Tuning an antibody Fv against an HMA domain

The target is an HMA domain-containing protein from the FCB group of bacteria: MSRHTETFTIEGMSCSHCVHAVRQALAGIEGVDVESVEIGSATVHYDDARASRDALVAAIEEEGYRVSNGA

The starting binder is an antibody Fv with heavy and light variable domains: VH: QVQLQESGPGLVKPSETLSLTCTVSGGSISNDDLSWIRQPPGKGLEWIGYIYQGRYTGYNPSLKSRVTISVDTAKNQFSLNLNSVTAADTAVYYCARDGEVELKNGLTFDGMDVWGQGTPVTVSS VL: DIVMTQSPLSLPVTPGEPASMSCRSSQSHVSSSSNRYLDWYLQKPGQSPQLLIYLVSNRFSGVSDRFSGSGSGTNFTLKISRVEAEDVGVYYCMQSDRGLYTFGPGTKVDIK

Folding the sequences together gives this model.
């Protein structure tokens, strides 16, 4: 069981509601602790036994944004 | 308590630029989500655009080609410029702030929770 | 573009009785999956709009518990459990979607 810290670079965020949509989408994933969400980025802590990077990326992109940093 | 007040000329000639300013008191605009909204006589509300964190803007697509929203952080003001006005731009113009609130599941928005008094603008020859 | 409609456009009410009005958004190809920003605003005669309900169902601070909001998908409702004379005005719903804000046309509430 490992705890990870990831900072995502996110394109398409320009509004306050955009920031809160991404924060809520990430916070809704079990095992994810959202440290921060700002225009263009999100930083999270997660347990790889409970969440995956691919699931986090999918949650952000389902809100209509694009994660641009591949790893 | 945050308060907003619109100011600017009440009469603008057709084809000219409408320029309005909103003064924010009781808070700082550097981190706020601030909007302009208008209401033509006897009609409903129409959102014009926002400025967020003093730099990120979004505009109503029907107005986007004519609208600019900007800030002056030193004066704690944000402004609306609407180019090439016609009689259809006659309205009461409001500024508003979209506020933040903490709920059980985290920080979110509580909508446009502070509004200015509104300033009437007439576009007439 | 989102189109918002409200029904009825005119709502005569009797003080002491309940009232209900609705707001419907058009389908959008761009939506927040977990956060439908749907607000309700009241504009009393001669005043600026004031926030009543945010995020579909949350009352803004200081708003009477006589007001309640509900809904999901594209259909939303504002209810007043007991109408008072001070509730007269125009009620607007507003939806935000990825930084675009759209007001409905309003429901005008008047005393019969």
């Amino acid at each position: 069981m490992s705890r990870h810290t990831e900072t995502f670079t996110i394109e398409g965020m320009s509004c306050s509601h955009c920031v809160h949509a991404v924060r809520q989408a990430l916070a809704g994933i079990e095992g994810v602790d959202v440290e921060s969400v700002e225009i263009g980025s999100a930083t999270v802590h997660y347990d790889d036994a409970r969440a995956s990077r691919d699931a986090l990326v999918a949650a952000i992109e389902e809100e209509g944004y694009r994660v641009s940093n591949g790893a | 308590q945050v308060q907003l007040q619109e100011s600017g000329p009440g009469l603008v000639k057709p084809s000219e630029t409408l320029s309005l300013t909103c003064t924010v008191s009781g808070g700082s605009i550097s981190n706020d989500d601030l909007s302009w909204i208008r209401q033509p006589p006897g009609k409903g509300l129409e959102w014009i655009g926002y400025i967020y964190q003093g730099r990120y803007t979004g505009y109503n697509p029907s107005l986007k080609s004519r609208v600019t929203i900007s800030v002056d952080t030193a004066k704690n003001q944000f402004s609306l410029n609407l180019n090439s006005v016609t009689a259809a731009d006659t309205a009461v113009y409001y500024c508003a702030r979209d506020g933040e609130v903490e709920l059980k599941n985290g920080l979110t928005f509580d909508g446009m929770d502070v509004w200015g008094q509104g300033t009437p603008v007439t576009v007439s020859s | 573009d989102i189109v918002m409609t409200q029904s009825p456009l005119s709502l005569p009410v009797t003080p002491g009785e309940p009232a209900s009005m609705s707001c419907r958004s058009s389908q959008s190809h761009v939506s927040s999956s977990s956060n439908r920003y749907l607000d309700w605003y009241l504009q009393k005669p001669g005043q600026s709009p004031q926030l009543l309900i945010y995020l579909v169902s949350n009352r803004f601070s200081g708003v009477s518990d006589r007001f309640s909001g509900s809904g999901s998908g594209t259909n939303f409702t504002l209810k007043i459990s007991r109408v008072e004379a001070e509730d007269v005005g125009v009620y607007y719903c507003m939806q935000s979607d990825r930084g675009l804000y759209t007001f409905g046309p309003g429901t005008k509430v008047d005393i019969k």

Numbering runs sequentially along each chain. Binder residues are marked heavy or light, and all others belong to the target. Nothing here has been assayed: the structures and all effects on binding are model predictions.

The site includes the target's loop residues S14 and C15 and the helix that follows. Heavy Y50, Y52 and Y56 gather around S14, C15, S16 and I39, while heavy D33 hydrogen-bonds to S16. Heavy CDR3 reaches H17 and H20, and the light chain meets H17 and E63. Each design is compared with the baseline, the best design so far.

Design 1. How is heavy F109Q predicted to change binding?

Result: It boosts predicted binding. The phenylalanine, in heavy CDR3, lies against S16, H17 and H20. Glutamine leaves S16, stays against both histidines and hydrogen-bonds to H17. Nearby, heavy E100 now packs against H20, and the backbone of heavy N105 and G106 bonds to Q24. A slimmer, more flexible side chain may let the loop settle along the helix. This becomes the baseline.

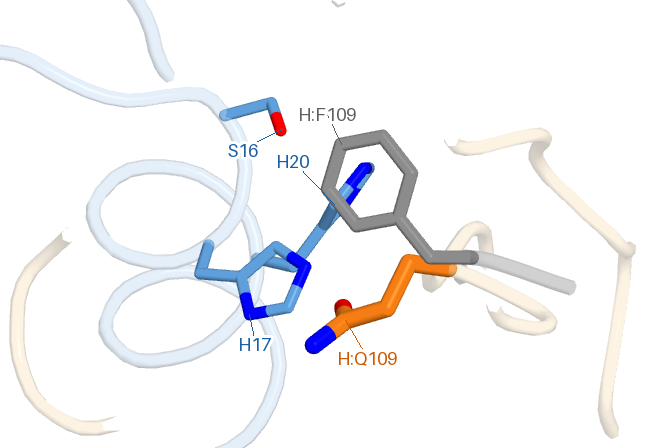
Heavy F109Q beside S16, H17 and H20, with the old side chain gray, the new one orange and target residues blue. In every panel, a dashed line is a polar contact in that particular model; some don't hold up in repeat predictions, and the text doesn't count them.

Design 2. Is light Y37F expected to hurt binding?

Result: No, it is essentially neutral in the model. This light CDR1 tyrosine rests on A21 and hydrogen-bonds to its backbone. Phenylalanine cannot make that bond but lies against both A21 and H17, so the hydroxyl seems dispensable here. The baseline stays.

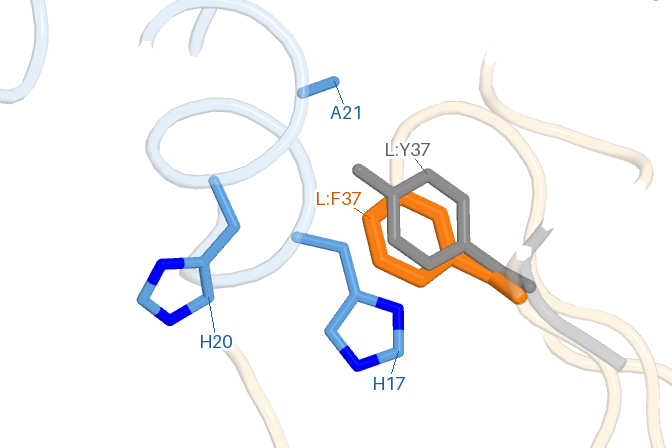
Light Y37F with H17, H20 and A21.

Design 3. Is predicted binding lost with heavy Y52L?

Result: Yes, it declines steeply. The tyrosine, in heavy CDR2, covers C15, S16 and I39. With leucine, the model cannot place the binder reliably, so there are no new contacts to read. A smaller, branched side chain probably cannot replace the broad face of the ring. The edit is dropped.

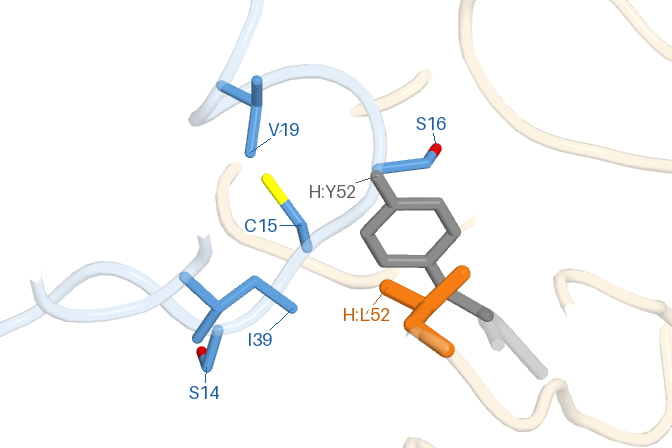
Heavy Y52L with S14, C15, S16, V19 and I39.

Design 4. Does light S32N leave modelled binding better or worse than the baseline?

Result: Neither; it looks about equal. The serine, in light CDR1, only grazes E63, and asparagine makes no lasting contact, as might be expected at the rim of an interface. Light R36 gains a salt bridge with E63, without a clear benefit. The baseline stays.

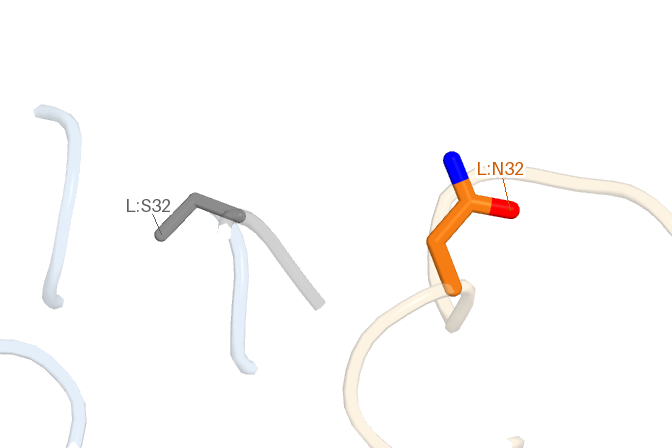
Light S32N, with the old binder laid onto the new pose and no target residue near enough to draw.

Design 5. Is the variant with heavy L107R and light S31P, Y37R and R98Q predicted to bind more strongly?

Result: No, it is predicted to bind more weakly. At heavy 107, in CDR3, arginine keeps backbone bonds to H20 and R23 but loses leucine's packing on them, and it brings a positive charge near R23. The backbone bonds from heavy 105, 106 and 107 to Q24 vanish. Light P31 settles against E63, but light R37 gives up A21 and light Q98 gives up Y65. The blame cannot be divided, and no edit is kept.

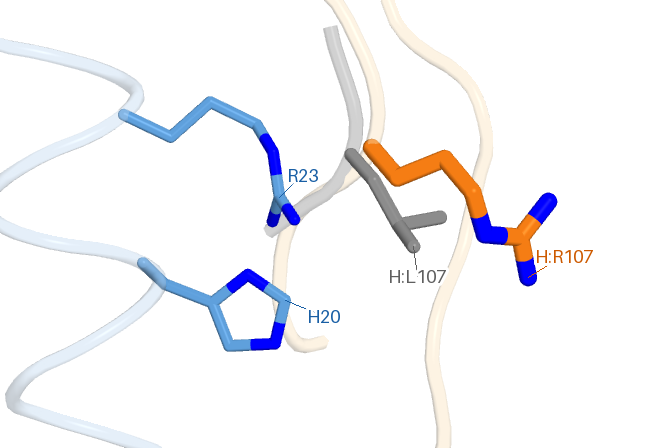
Heavy L107R with H20 and R23.

Design 6. Could heavy Q53L and D98Q, with light S31I and S96N, raise predicted affinity?

Result: Yes, they likely raise it. In light CDR1, isoleucine packs against E63, which serine only brushed. In light CDR3, N96 lies against H17 in place of serine's hydrogen bond. Heavy Q98 also gives up a bond to H17, heavy L53 loses a faint touch on I39, and light R98 stops packing on Y65. Closer packing may outweigh the lost bonds, but no single edit can take the credit. All four enter the baseline.

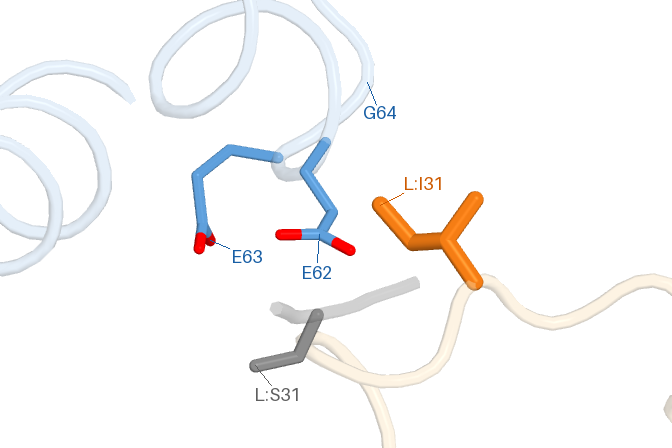
Light S31I with E62, E63 and G64, the old binder laid onto the new pose.

Design 7. What does heavy Q109M do to predicted binding?

Result: It leaves it about as is. Methionine loses glutamine's hydrogen bond to H17 but lies against S16, H17 and H20. The backbone of light N96 gains a bond to H17, while heavy G106 loses its bond to Q24. Since methionine does as well as glutamine, flexibility may matter more here than polarity. Glutamine stays.

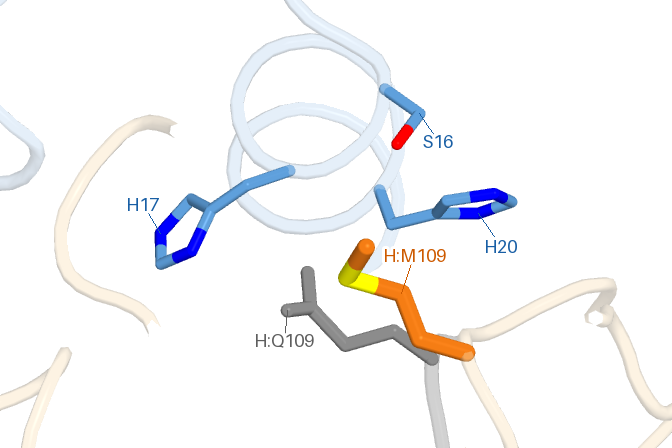
Heavy Q109M with S16, H17 and H20.

Design 8. Would light Y37T be expected to hurt binding?

Result: Yes, predicted binding suffers. In this baseline the tyrosine leans on H17, and threonine, apparently too short, makes no stable contact. Heavy CDR3 loosens too: heavy N105 and G106 lose their bonds to Q24, and heavy L107 comes off R23. The edit is dropped.

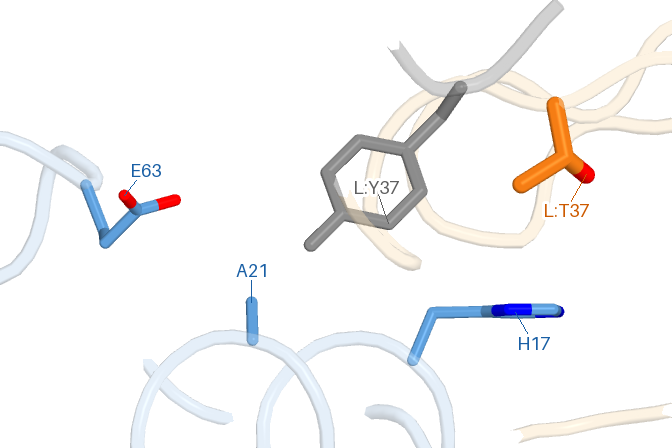
Light Y37T with H17, A21 and E63.

Design 9. Is predicted binding lost with heavy L107S and light Y37H?

Result: Yes, it declines. Serine keeps the backbone bond to H20 but loses the one to Q24, along with leucine's packing on H20 and R23. Heavy N105, G106 and T108 also let go of Q24. Light H37 still lies against H17, and light R98 regains Y65. The contacts point toward the missing leucine, though the pair is not separated. Neither edit is kept.

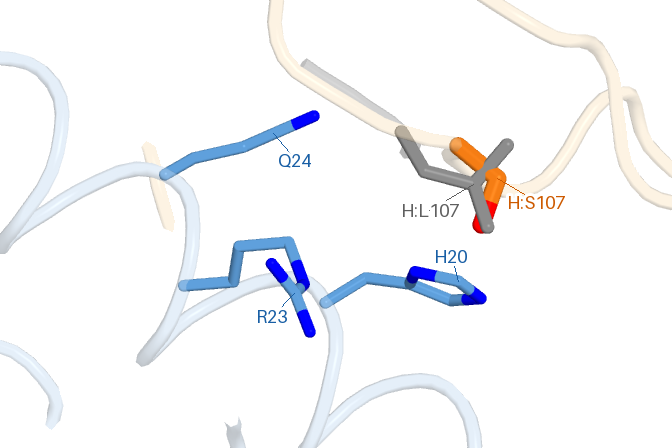
Heavy L107S with H20, R23 and Q24.

Design 10. Does light R98Y make modelled binding better or worse?

Result: Much worse. The arginine, in light CDR3, skims C15, H17, E63, G64 and Y65. Tyrosine packs against H17 and Y65 and hydrogen-bonds to the backbone of E63. These closer contacts do not explain the drop, although losing a positive charge near E63 might contribute. Arginine stays.

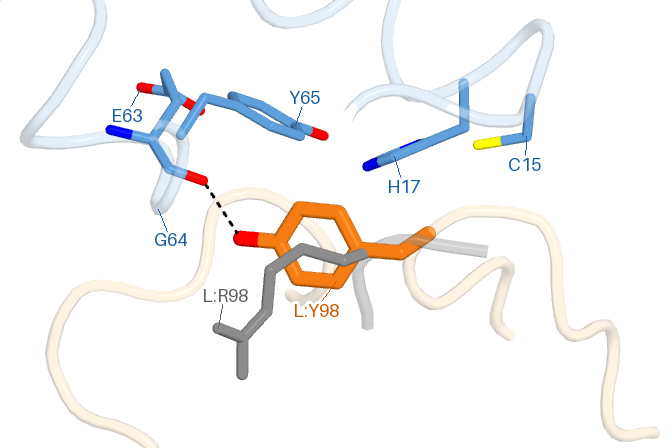
Light R98Y with C15, H17, E63, G64 and Y65.

Design 11. Are heavy Y50H and Y52H, with light R98T and G99S, predicted to strengthen binding?

Result: No, predicted binding is far weaker, and no dependable complex emerges. In the baseline, heavy Y50 hydrogen-bonds to S14 and rests on C15, beside heavy Y52. Histidine is shorter and more polar, so it may cover this patch poorly. The light edits also alter residues that skirt C15 and H17, leaving the cause unresolved. All four are dropped.

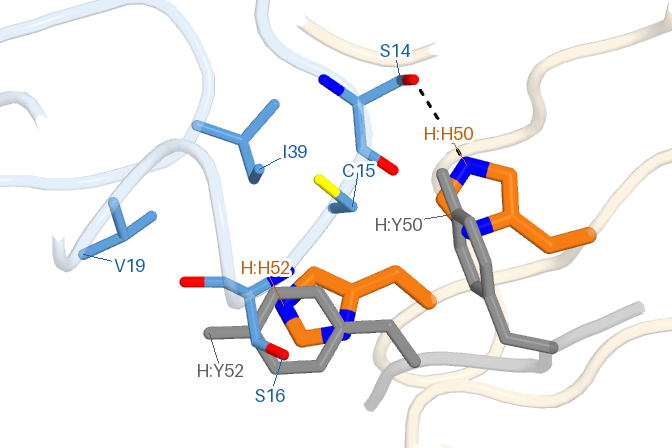
Heavy Y50H and Y52H with S14, C15, S16, V19 and I39.

Design 12. Could heavy N105D with light Y37F improve predicted affinity?

Result: No, the pair likely reduces it. Heavy N105 rests on A27 and bonds to Q24 through its backbone, whereas aspartate merely brushes A27. Heavy G106, L107 and T108 lose their hold on Q24 as well. Light F37 keeps the contact with H17 and was neutral on an earlier baseline, so suspicion falls on the aspartate, without proof. The baseline stays.

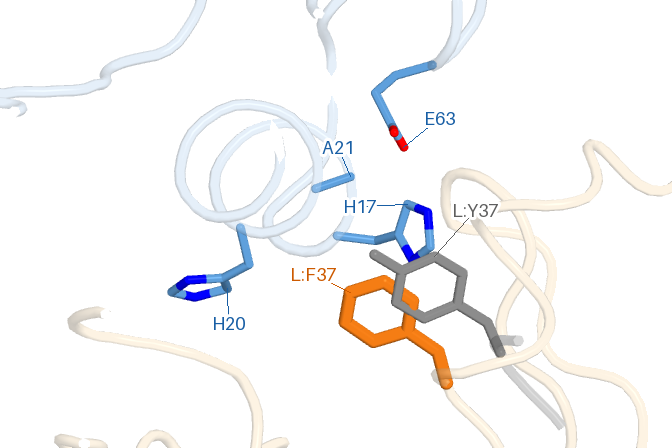
Light Y37F with H17, H20, A21 and E63.

Design 13. How do heavy Y56E, E100R and T108V, with light R36L, change predicted binding?

Result: They erode it badly, and the binder shifts on the target. Heavy 56, in CDR2, moves from I39 to C15 and S16. Heavy R100 loses glutamate's bond and packing with H20, and heavy V108 retreats from Q24. Light L36 trades the salt bridge with E63 for packing on Q24. Heavy D33 and Y50 turn toward H17, losing bonds to S16 and the S14 backbone. Changing three charges at once may upset the fit, but no edit is isolated. None is kept.

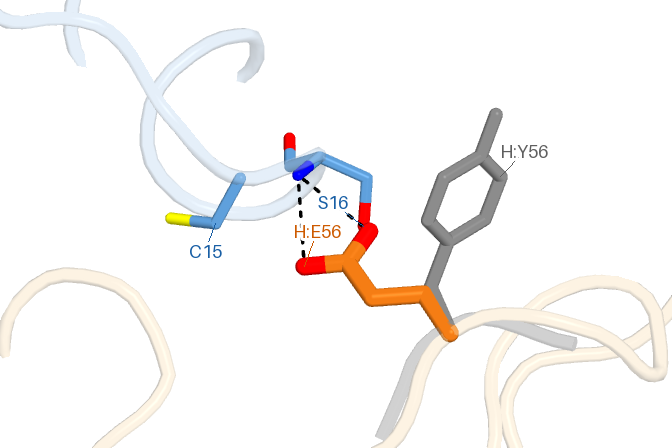
Heavy Y56E with C15 and S16, the old binder laid onto the new pose.

Design 14. Are heavy D33L and Y52W, with light S33T and Y37I, expected to hurt binding?

Result: Yes, predicted binding suffers greatly, and the binder's position becomes uncertain. Leucine cannot reproduce the side-chain hydrogen bond from heavy D33 to S16, and tryptophan may be too bulky at heavy 52. The light edits change the serine that bonds to E63 and remove the ring against H17. Any of these could contribute, and all are dropped.

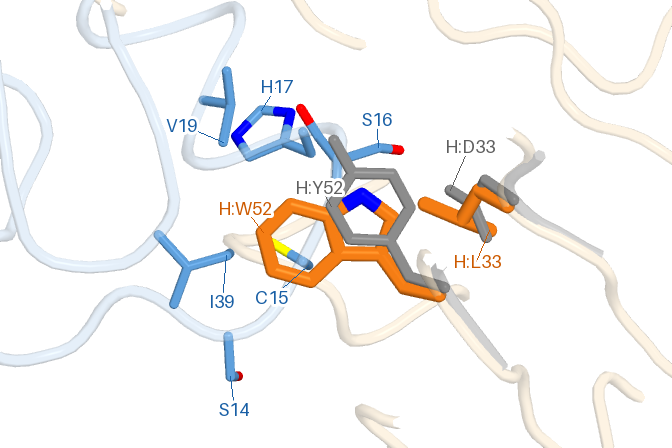
Heavy Y52W and D33L with S14, C15, S16, H17, V19 and I39, the variant laid onto the baseline's pose.

Design 15. Is predicted binding lost with heavy Y52L and light R98S?

Result: Yes, it falls sharply, again without a trustworthy pose. Heavy Y52L, which removes the ring over C15, S16 and I39, did this alone on an earlier baseline. It could account for the whole drop, so little can be learned about serine at light 98. The baseline stays.

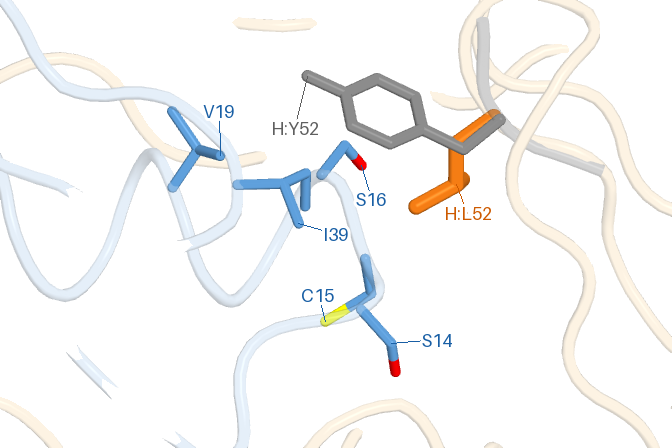
Heavy Y52L with S14, C15, S16, V19 and I39, the variant laid onto the baseline's pose.

Design 16. Do light Y37M and G99L leave modelled binding better or worse?

Result: Far worse. Methionine keeps the contact with H17, and leucine presses on C15, which glycine hardly reached. Light S32 gains a bond to E63, and light R98 engages G64 and Y65. The contacts do not account for the loss. Replacing glycine could strain light CDR3, but that is a guess. Neither edit is kept.

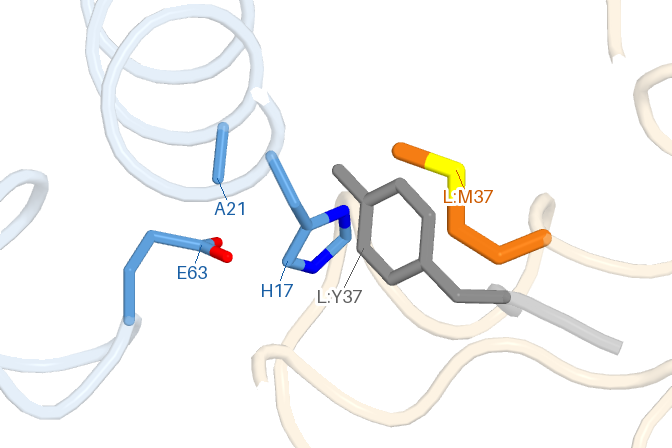
Light Y37M with H17, A21 and E63.

Design 17. Is the variant with heavy D33Q and Q98D predicted to bind more strongly?

Result: Yes, it is predicted to be stronger. In heavy CDR1, glutamine keeps aspartate's bond and packing with S16 and also bonds to its backbone, plausibly through its longer reach. Heavy 98 returns to its original aspartate and still only grazes S16. Heavy CDR3 rearranges: heavy L107 packs on Q24 and A27 and heavy T108 bonds to H20, while heavy E100 loses its bond to H20 and heavy N105 and G106 lose theirs to Q24. The edits share the credit, and both enter the baseline.

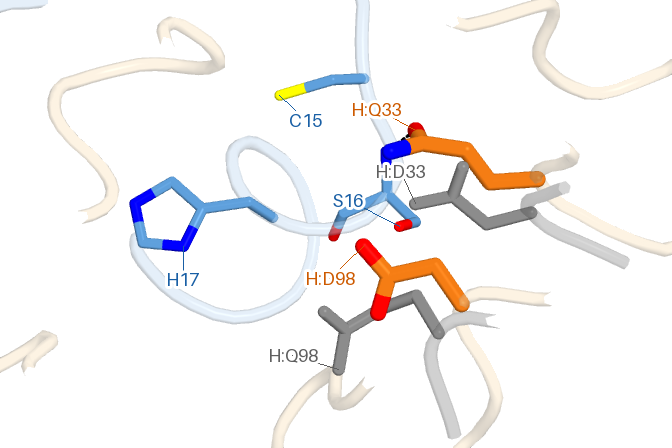
Heavy D33Q and Q98D with C15, S16 and H17.

Design 18. Could light Y37Q and Y101Q boost predicted affinity?

Result: No, they likely reduce it. Light Y37 now lies against H17 and bonds to E63. Glutamine packs on and bonds to H17 but gives up E63. In light CDR3, Q101 loses tyrosine's faint contact with H17. Heavy D110 switches its bond from H17 to S16, heavy L107 leaves R23, and heavy Q109 loses a bond to Q24. Removing both rings may leave H17 less well enclosed. Both edits are dropped.

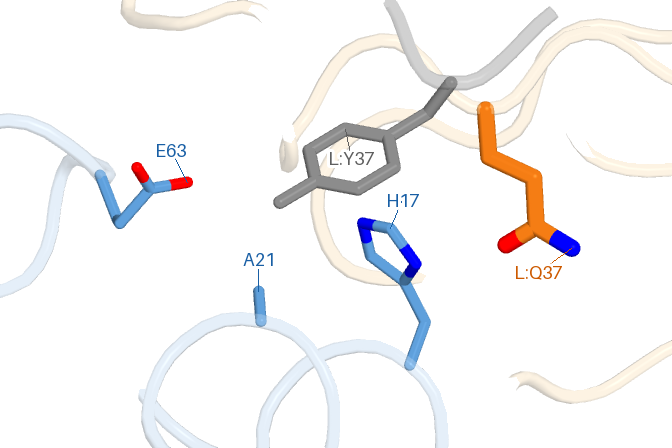
Light Y37Q with H17, A21 and E63.

The best overall is design 17, which has a confidently modelled interface and is predicted to bind far better than the start. It carries heavy D33Q, Q53L and F109Q and light S31I and S96N: VH: QVQLQESGPGLVKPSETLSLTCTVSGGSISNDQLSWIRQPPGKGLEWIGYIYLGRYTGYNPSLKSRVTISVDTAKNQFSLNLNSVTAADTAVYYCARDGEVELKNGLTQDGMDVWGQGTPVTVSS VL: DIVMTQSPLSLPVTPGEPASMSCRSSQSHVISSSNRYLDWYLQKPGQSPQLLIYLVSNRFSGVSDRFSGSGSGTNFTLKISRVEAEDVGVYYCMQNDRGLYTFGPGTKVDIK

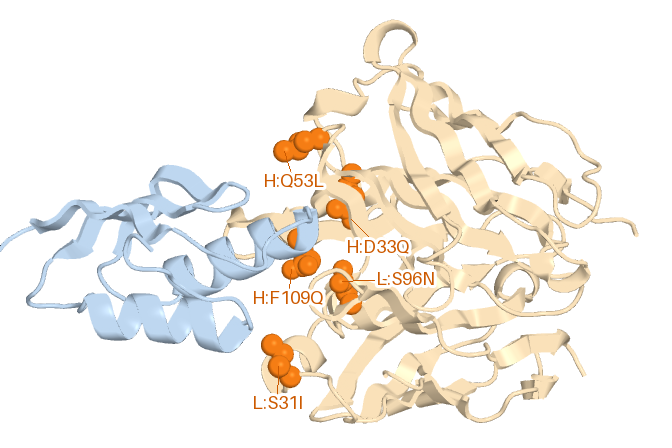
The final complex, with the target pale blue, the binder pale orange and side chains that differ from the start as orange spheres.

What does this target want from a binder? Around S14, C15, S16 and I39, the predictions favor tyrosines at heavy 50, 52 and 56, with the clearest evidence at heavy 52. Beside them, they favor a hydrogen-bonding side chain at heavy 33, such as a glutamine that reaches the backbone of S16.

Along the helix, they favor leucine at heavy 107 against R23, Q24 and A27, and flexible glutamine or methionine at heavy 109. In the final model, heavy T108 bonds to H20, and heavy D110 and light N96 bond to H17. Light 37 appears to need a large ring against H17, and tyrosine there can also reach E63. Light I31, S33 and R36 meet that same glutamate, while light R98 rests on G64 and Y65.

The predictions argue against leucine at heavy 52, threonine at light 37 and tyrosine at light 98. Less certainly, because those edits come in groups, they discourage replacing heavy L107 or light G99 and putting aspartate at heavy 105. They also warn against judging an edit by its new contacts alone, since designs that touch the target more closely can still have much weaker predicted binding.